# Side-chain preferences at a nanobody interface with Gar1

A leucine set in an otherwise polar loop was the most distinctive residue of the site. The target was Gar1, an H/ACA RNA-protein complex protein from unclassified Candidatus Bathyarchaeota, and the binder was a 121-residue nanobody. All structures and effects on binding described here were computed, not measured.

Target sequence: MLVPLKNSKKSQILRIAGKVFTISKQGRIIVKLEGPIPRLGLKVYDKNLRTIGFVVDVIGNVKSPYIVVRPFESKGLENIIGDSLYLKD

Starting nanobody: EVQLLESGGGLVQPGGSLRLSCAASGFTFSKYIMSWVRQAPGKGPEWVSGIDGYDDDAYYADSVKGRFTISRDNSKNTLYLQMNSLRAEDTAVYYCAKMILSGGEVRIGYRGQGTLVTVSS

Folding the sequences together gives this model.
């Protein structure tokens, strides 16, 4: 059963990071950024609120930036290509 | 099947302390955000605290900052809430929760039956 959280906007602010574009050879998750460029170190989550990793870099050009996410778990990363990820800001 | 079981509630005087526990099963506990949510009599649910998977970064509602501490022991699949400096307004049923995104918002996905904390003189 879903129960709405009182104060959820204040306490659990997540915004879309963007869609997973690819997994790099070094095992980084490359996300096509949707929205403002995040600071490094922000935590990254999937739609099920699994903790995925954290932002370690921003790459690409100013009109089409990508973020680089270092995952906590290295297995099964190719399964998330195309999925939306979310930032804790 | 996700199962969450809260314990450790009771009657305590203002200024007192309690530690709540939550036994979790049916999912890979260490990978997910876990939260404590409380519901006072006749009120809607209120998010209290949350903790990240993997690195255990902790977050708190303003009403409990400095008084409550969330933690987890992944080897025991157990979530904790240490509650210090308790006040009458902390009286509620406390739920351990696995959160989800639904309709663009963070919501309770799963919770247990709760444990009652009563703070009274």
């Amino acid at each position: 059963m879903l129960v709405p959280l009182k104060n959820s906007k204040k306490s659990q602010i997540l915004r879309i990071a963007g869609k997973v574009f690819t997994i790099s050879k070094q095992g980084r998750i490359i996300v096509k950024l949707e929205g403002p460029i995040p600071r490094l170190g922000l935590k990254v989550y999937d739609k099920n609120l699994r903790t995925i990793g954290f932002v370690v870099d921003v790459i690409g050009n100013v009109k089409s930036p990508y973020i680089v996410v270092r995952p906590f778990e290295s297995k099964g990363l190719e399964n998330i290509i195309g999925d939306s990820l979310y930032l804790k800001d | 099947e996700v199962q969450l079981l809260e314990s450790g509630g009771g009657l305590v005087q203002p200024g007192g302390s309690l530690r709540l526990s939550c036994a979790a099963s049916g999912f890979t506990f260490s990978k997910y955000i876990m939260s404590w949510v409380r519901q006072a009599p006749g009120k809607g649910p209120e998010w209290v605290s949350g903790i990240d998977g993997y690195d255990d970064d902790a977050y708190y509602a303003d009403s409990v900052k400095g008084r409550f501490t969330i933690s987890r022991d992944n080897s025991k699949n157990t979530l904790y809430l240490q509650m210090n400096s308790l006040r009458a307004e902390d009286t509620a049923v406390y739920y351990c929760a696995k959160m989800i995104l639904s309709g663009g918002e963070v919501r309770i996905g799963y919770r247990g039956q709760g444990t009652l904390v009563t703070v009274s003189s």

Numbering is sequential along each chain. Initially, binder CDR1 lay along that leucine, target Leu49, while CDR2 presented three aspartates to target Lys43. CDR3 and the framework covered hydrophobic target residues including Leu5 and Leu14. Each mutation was made in, and compared with, the best variant so far, termed the working design.

## CDR1 and CDR3 around target Leu49

Following Y32R, the nanobody was predicted to bind far more weakly. Tyr32 of CDR1 had rested against target Asn48, Leu49 and Arg50, whereas the arginine design could not be placed reliably. Trading an aromatic ring for a positive charge near target Arg50 was a plausible cause.

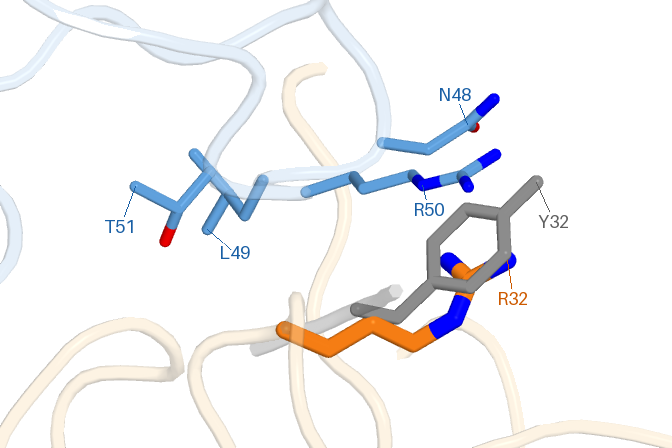
Y32R beside target Asn48, Leu49, Arg50 and Thr51, with the old side chain gray, the new one orange and target residues blue. The close-ups each come from a single predicted structure, whose polar contacts are dashed; the description keeps to bonds found in a majority of the models.

When we introduced L101I, we saw tighter predicted binding, and this became the working design. The CDR3 residue kept its contacts with target Lys47 and Tyr86, exchanged Leu14 for Leu49, and gained a main-chain hydrogen bond with Lys47. The β-branched side chain may have favored this backbone pairing, outweighing two hydrogen bonds lost from CDR2.

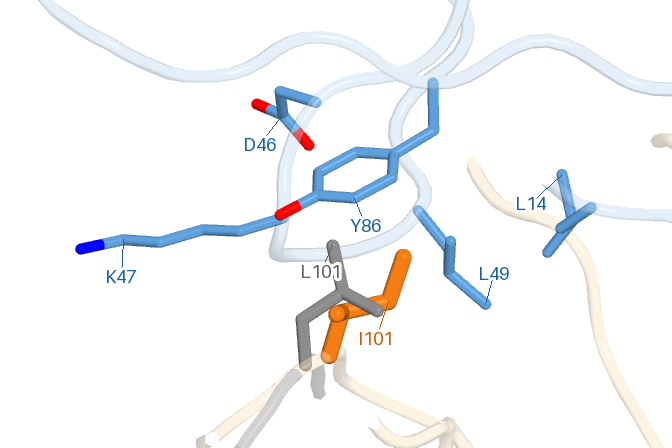
L101I among target Leu14, Lys47, Leu49 and Tyr86.

Once Y32H was in the sequence, computed affinity was much lower. Tyrosine had touched target Asn48 and Arg50 in the working design, but histidine reached only Arg50. The smaller, more polar ring probably covered the loop less well.

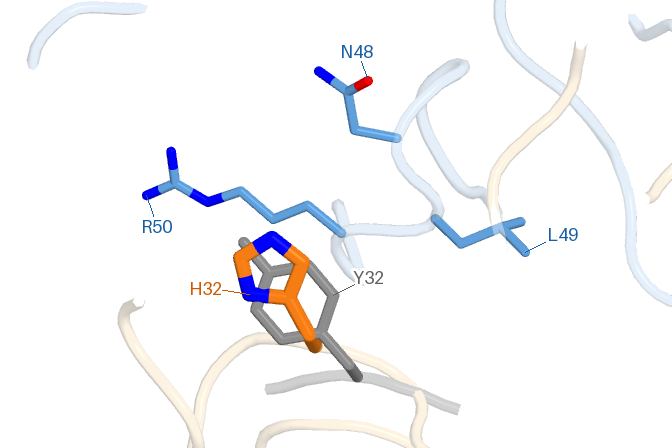
Y32H beside target Asn48, Leu49 and Arg50.

Scoring of I101E placed it below the working design. Glutamate retained the backbone bond with target Lys47 and added a hydrogen bond to Tyr86, but lost contact with Leu49. The polar gain apparently did not repay the hydrophobic loss.

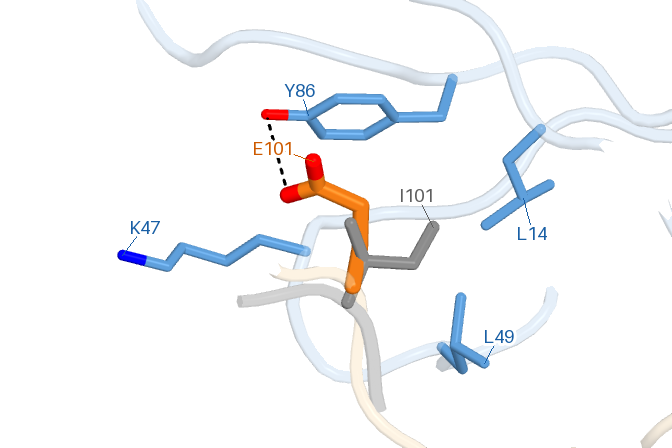
I101E among target Leu14, Lys47, Leu49 and Tyr86.

## CDR2 at target Lys43 and Tyr45

Following D52W, modelled binding was far weaker. Binder Asp52 had fitted against target Lys43 and Tyr45, hydrogen bonding to Tyr45 and Thr51. No dependable arrangement emerged with tryptophan, whose bulky indole was presumably ill suited to this polar niche.

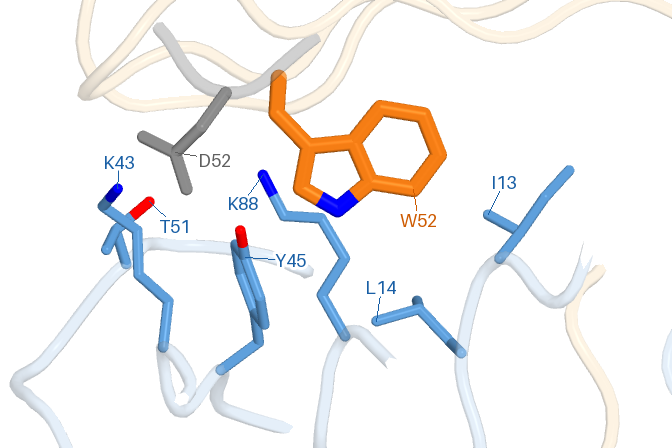
D52W near target Lys43, Tyr45, Thr51 and Lys88.

Introducing D52N gave much looser predicted binding. Asparagine preserved the interactions with target Tyr45 but not those with Lys43 or Thr51, and the nanobody shifted. Because asparagine is nearly the size of aspartate, the result suggested that the negative charge mattered.

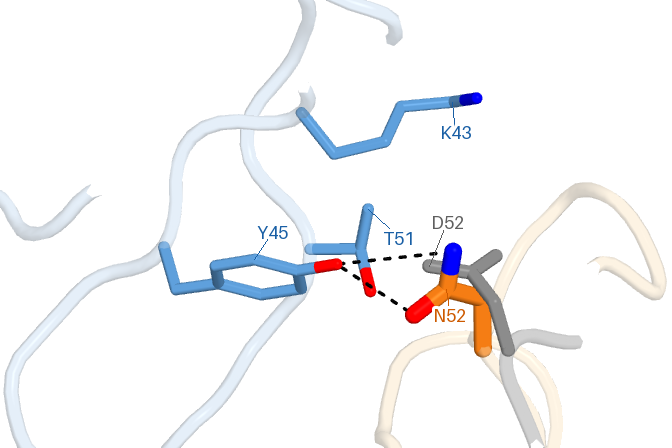
D52N beside target Lys43, Tyr45 and Thr51.

With D52Q in place, expected affinity fell sharply. The complex was too uncertain to show what replaced the aspartate's contacts with target Lys43, Tyr45 and Thr51. Glutamine removed the charge and added length, either of which could have contributed.

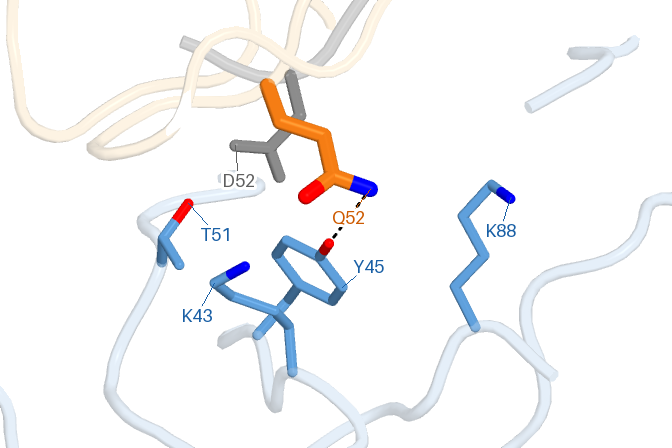
D52Q near target Lys43, Tyr45, Thr51 and Lys88.

## The CDR1 periphery and target Asn48

Scoring put T28A above the working design, and the mutation was carried forward alongside L101I. Neither residue at this CDR1 position touched the target consistently. Elsewhere, binder Gly53 and Tyr54 regained hydrogen bonds to target Thr51 and Glu73, while some packing was lost. No direct contact explained the gain.

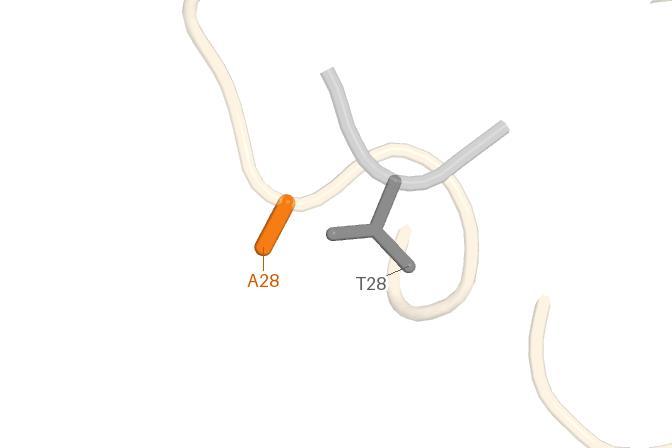
T28A, with no target residue close enough to be drawn.

Following K98N, the nanobody was expected to bind much more weakly. Both side chains, at the base of CDR3, only grazed target Asn48. However, the binder moved and lost its Gly53 and Tyr54 hydrogen bonds, so lysine may have helped to position the binding loops.

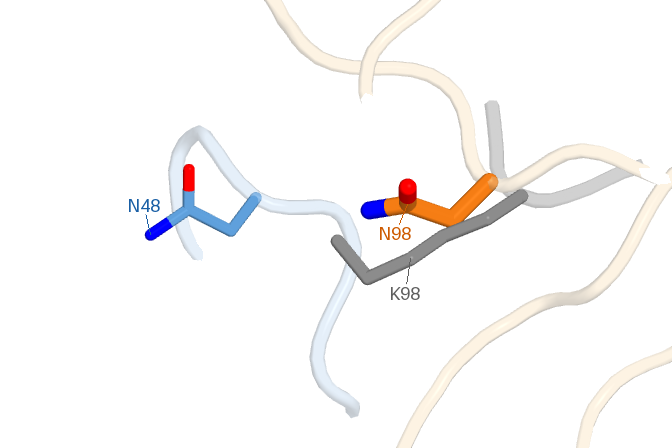
K98N near target Asn48.

When we introduced Y32W, predicted binding loosened greatly. Tyrosine had spanned target Asn48, Leu49 and Arg50, but tryptophan yielded no trustworthy complex. Taken with the histidine and arginine designs, this implied a preference for tyrosine's particular size and shape, beyond aromaticity alone.

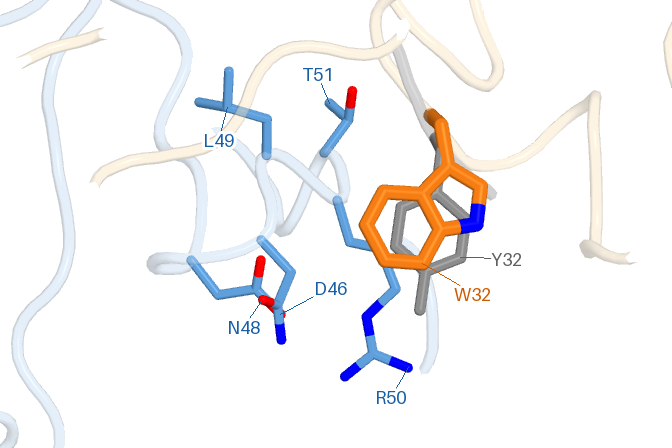
Y32W beside target Asn48, Leu49 and Arg50.

## Hydrophobic contacts at target Leu14 and Leu49

Once V106Y was present, computed affinity was essentially unchanged, and the mutation was not kept. In the working design, Val106 of CDR3 touched target Lys10. Tyrosine instead met target Ile13, Leu14 and Leu49 and hydrogen bonded to the Leu14 backbone. Losses at binder Tyr32, Gly53 and Tyr54 may have cancelled these gains.

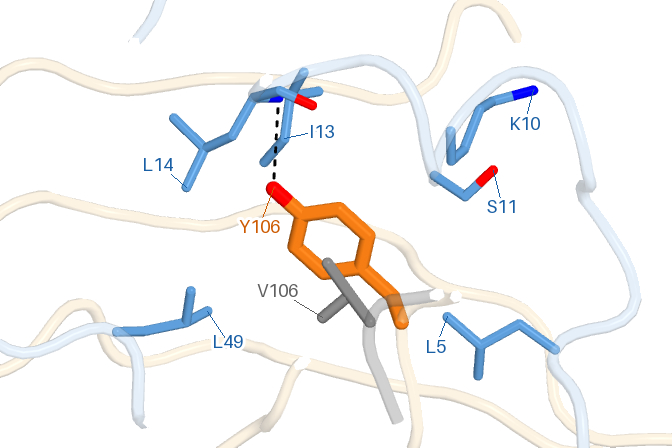
V106Y among target Lys10, Ile13, Leu14 and Leu49.

Scoring ranked I33L above the working design, so it joined T28A/L101I. Like isoleucine, this CDR1 leucine lay against target Tyr45 and Leu49 and paired with the Leu49 backbone. The only new contact was a hydrogen bond from binder Lys98 to the backbone of target Asn48, suggesting that the altered branching let neighboring residues settle more favorably.

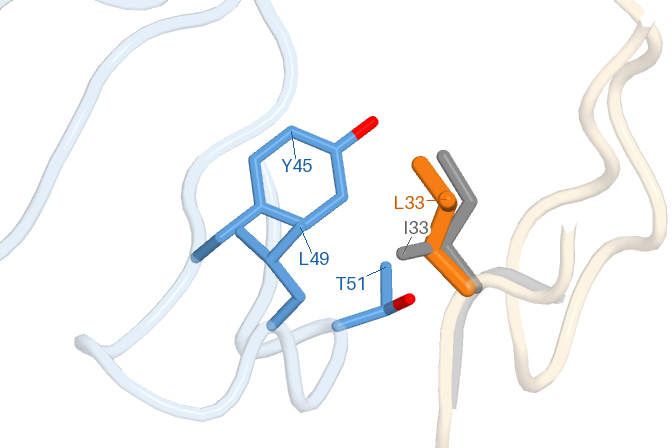
I33L beside target Tyr45, Leu49 and Thr51.

## The target segment from Lys43 to Thr51

Following G53Q, predicted binding was far weaker. Gly53 of CDR2 had hydrogen bonded through its backbone to target Thr51, whereas glutamine merely leaned on that residue. Binder Tyr32 and Leu33 also lost contact with target Leu49, as though the added side chain had wedged the surfaces apart.

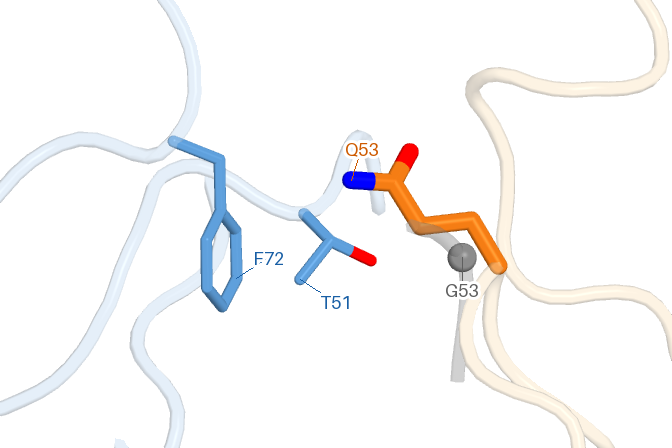
G53Q near target Thr51 and Phe72.

Introducing I101E into the updated working design again loosened modelled binding. Glutamate once more exchanged contact with target Leu49 for a hydrogen bond to Tyr86. This time no other contacts changed, strengthening the inference that the position favored a hydrophobic side chain.

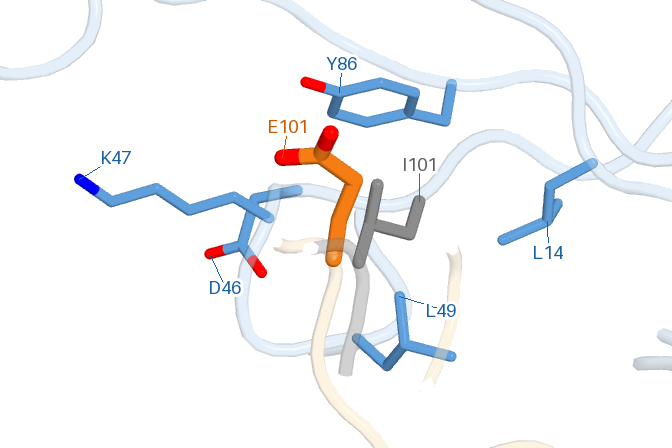
I101E beside target Asp46, Lys47, Leu49 and Tyr86.

With D52L in the sequence, computed affinity was much lower. Leucine touched target Tyr45 and Lys88 but could form neither the aspartate's salt bridge with Lys43 nor its hydrogen bond to Tyr45. All four replacements had removed the carboxylate, the simplest explanation for their shared outcome.

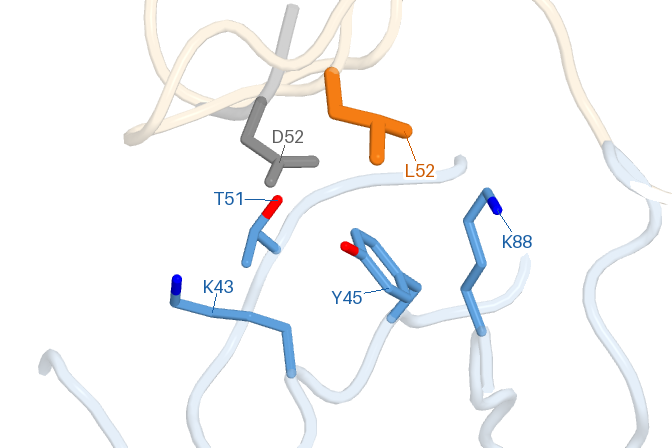
D52L among target Lys43, Tyr45, Thr51 and Lys88.

## The outer stretch of CDR1

Scoring left A28P about level with the working design, which kept alanine. Neither residue made a persistent target contact, and the loop appeared to tolerate proline's backbone restraint without benefiting from it.

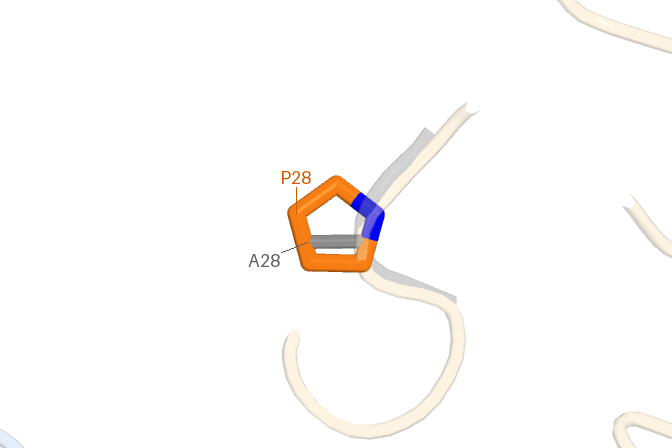
A28P, with no target residue near enough to appear.

Following K31H, the nanobody was predicted to bind about as strongly as before, and lysine was retained. Histidine kept the main-chain hydrogen bond with target Thr51 but gave up the contact with Arg50 and the salt bridge with Glu73. Those side-chain interactions seemingly contributed little overall.

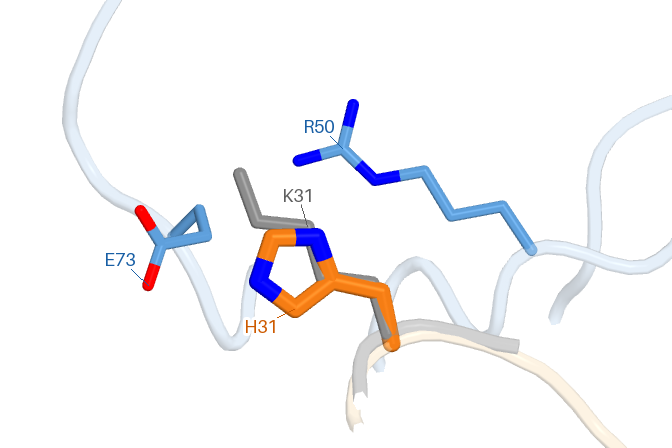
K31H near target Arg50 and Glu73.

When we introduced K31R, predicted binding held roughly steady, and the working design again stood. Arginine preserved the backbone bond with target Thr51 and the bridge with Glu73, but placed its charge near the similarly charged Arg50. The backbone bond, common to all three residues, was probably this position's main contribution.

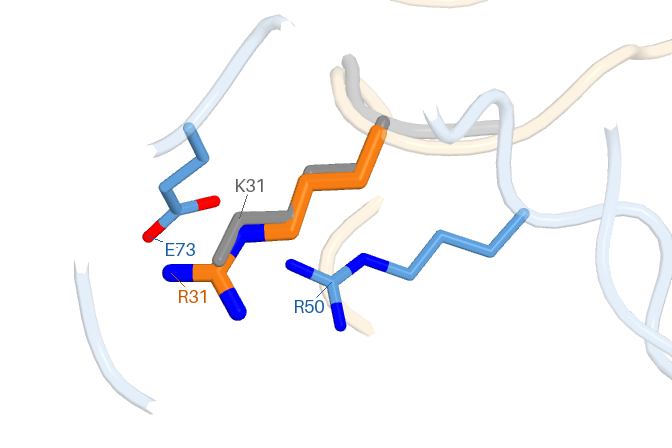
K31R near target Arg50 and Glu73.

## The interface as a whole

The best design overall was T28A/I33L/L101I. It ranked far above the starting nanobody, and its interface was predicted with confidence.

Final sequence: EVQLLESGGGLVQPGGSLRLSCAASGFAFSKYLMSWVRQAPGKGPEWVSGIDGYDDDAYYADSVKGRFTISRDNSKNTLYLQMNSLRAEDTAVYYCAKMIISGGEVRIGYRGQGTLVTVSS

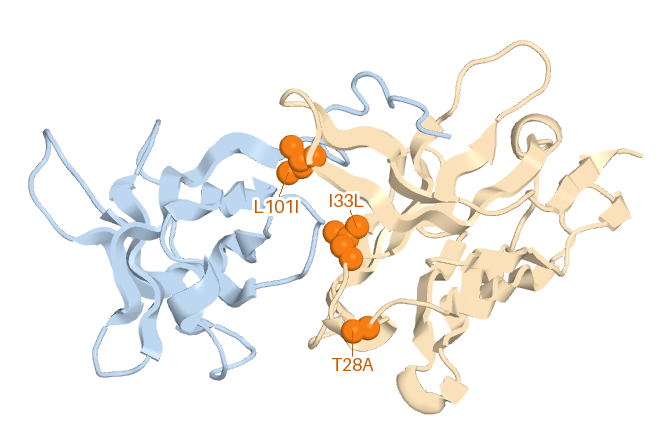
The final complex, with Gar1 pale blue, the nanobody pale orange and the side chains of T28A/I33L/L101I as orange spheres.

The predictions favored a binder that surrounded target Leu49 with well-fitted side chains and paired with the backbone of its loop. In the nanobody, this meant tyrosine at position 32, leucine at 33 and isoleucine at 101. They also favored aspartate at 52, facing target Lys43 and Tyr45, glycine at 53, close to target Thr51, and lysine over asparagine at 98.

Other binder positions were more permissive. Alanine or proline served at 28, lysine, histidine or arginine at 31, and valine or tyrosine at 106. The changes that the predictions argued against were replacing the tyrosine at 32, removing the charge at 52 or 98, adding bulk at 53 and placing an acid at 101, even where a new hydrogen bond resulted.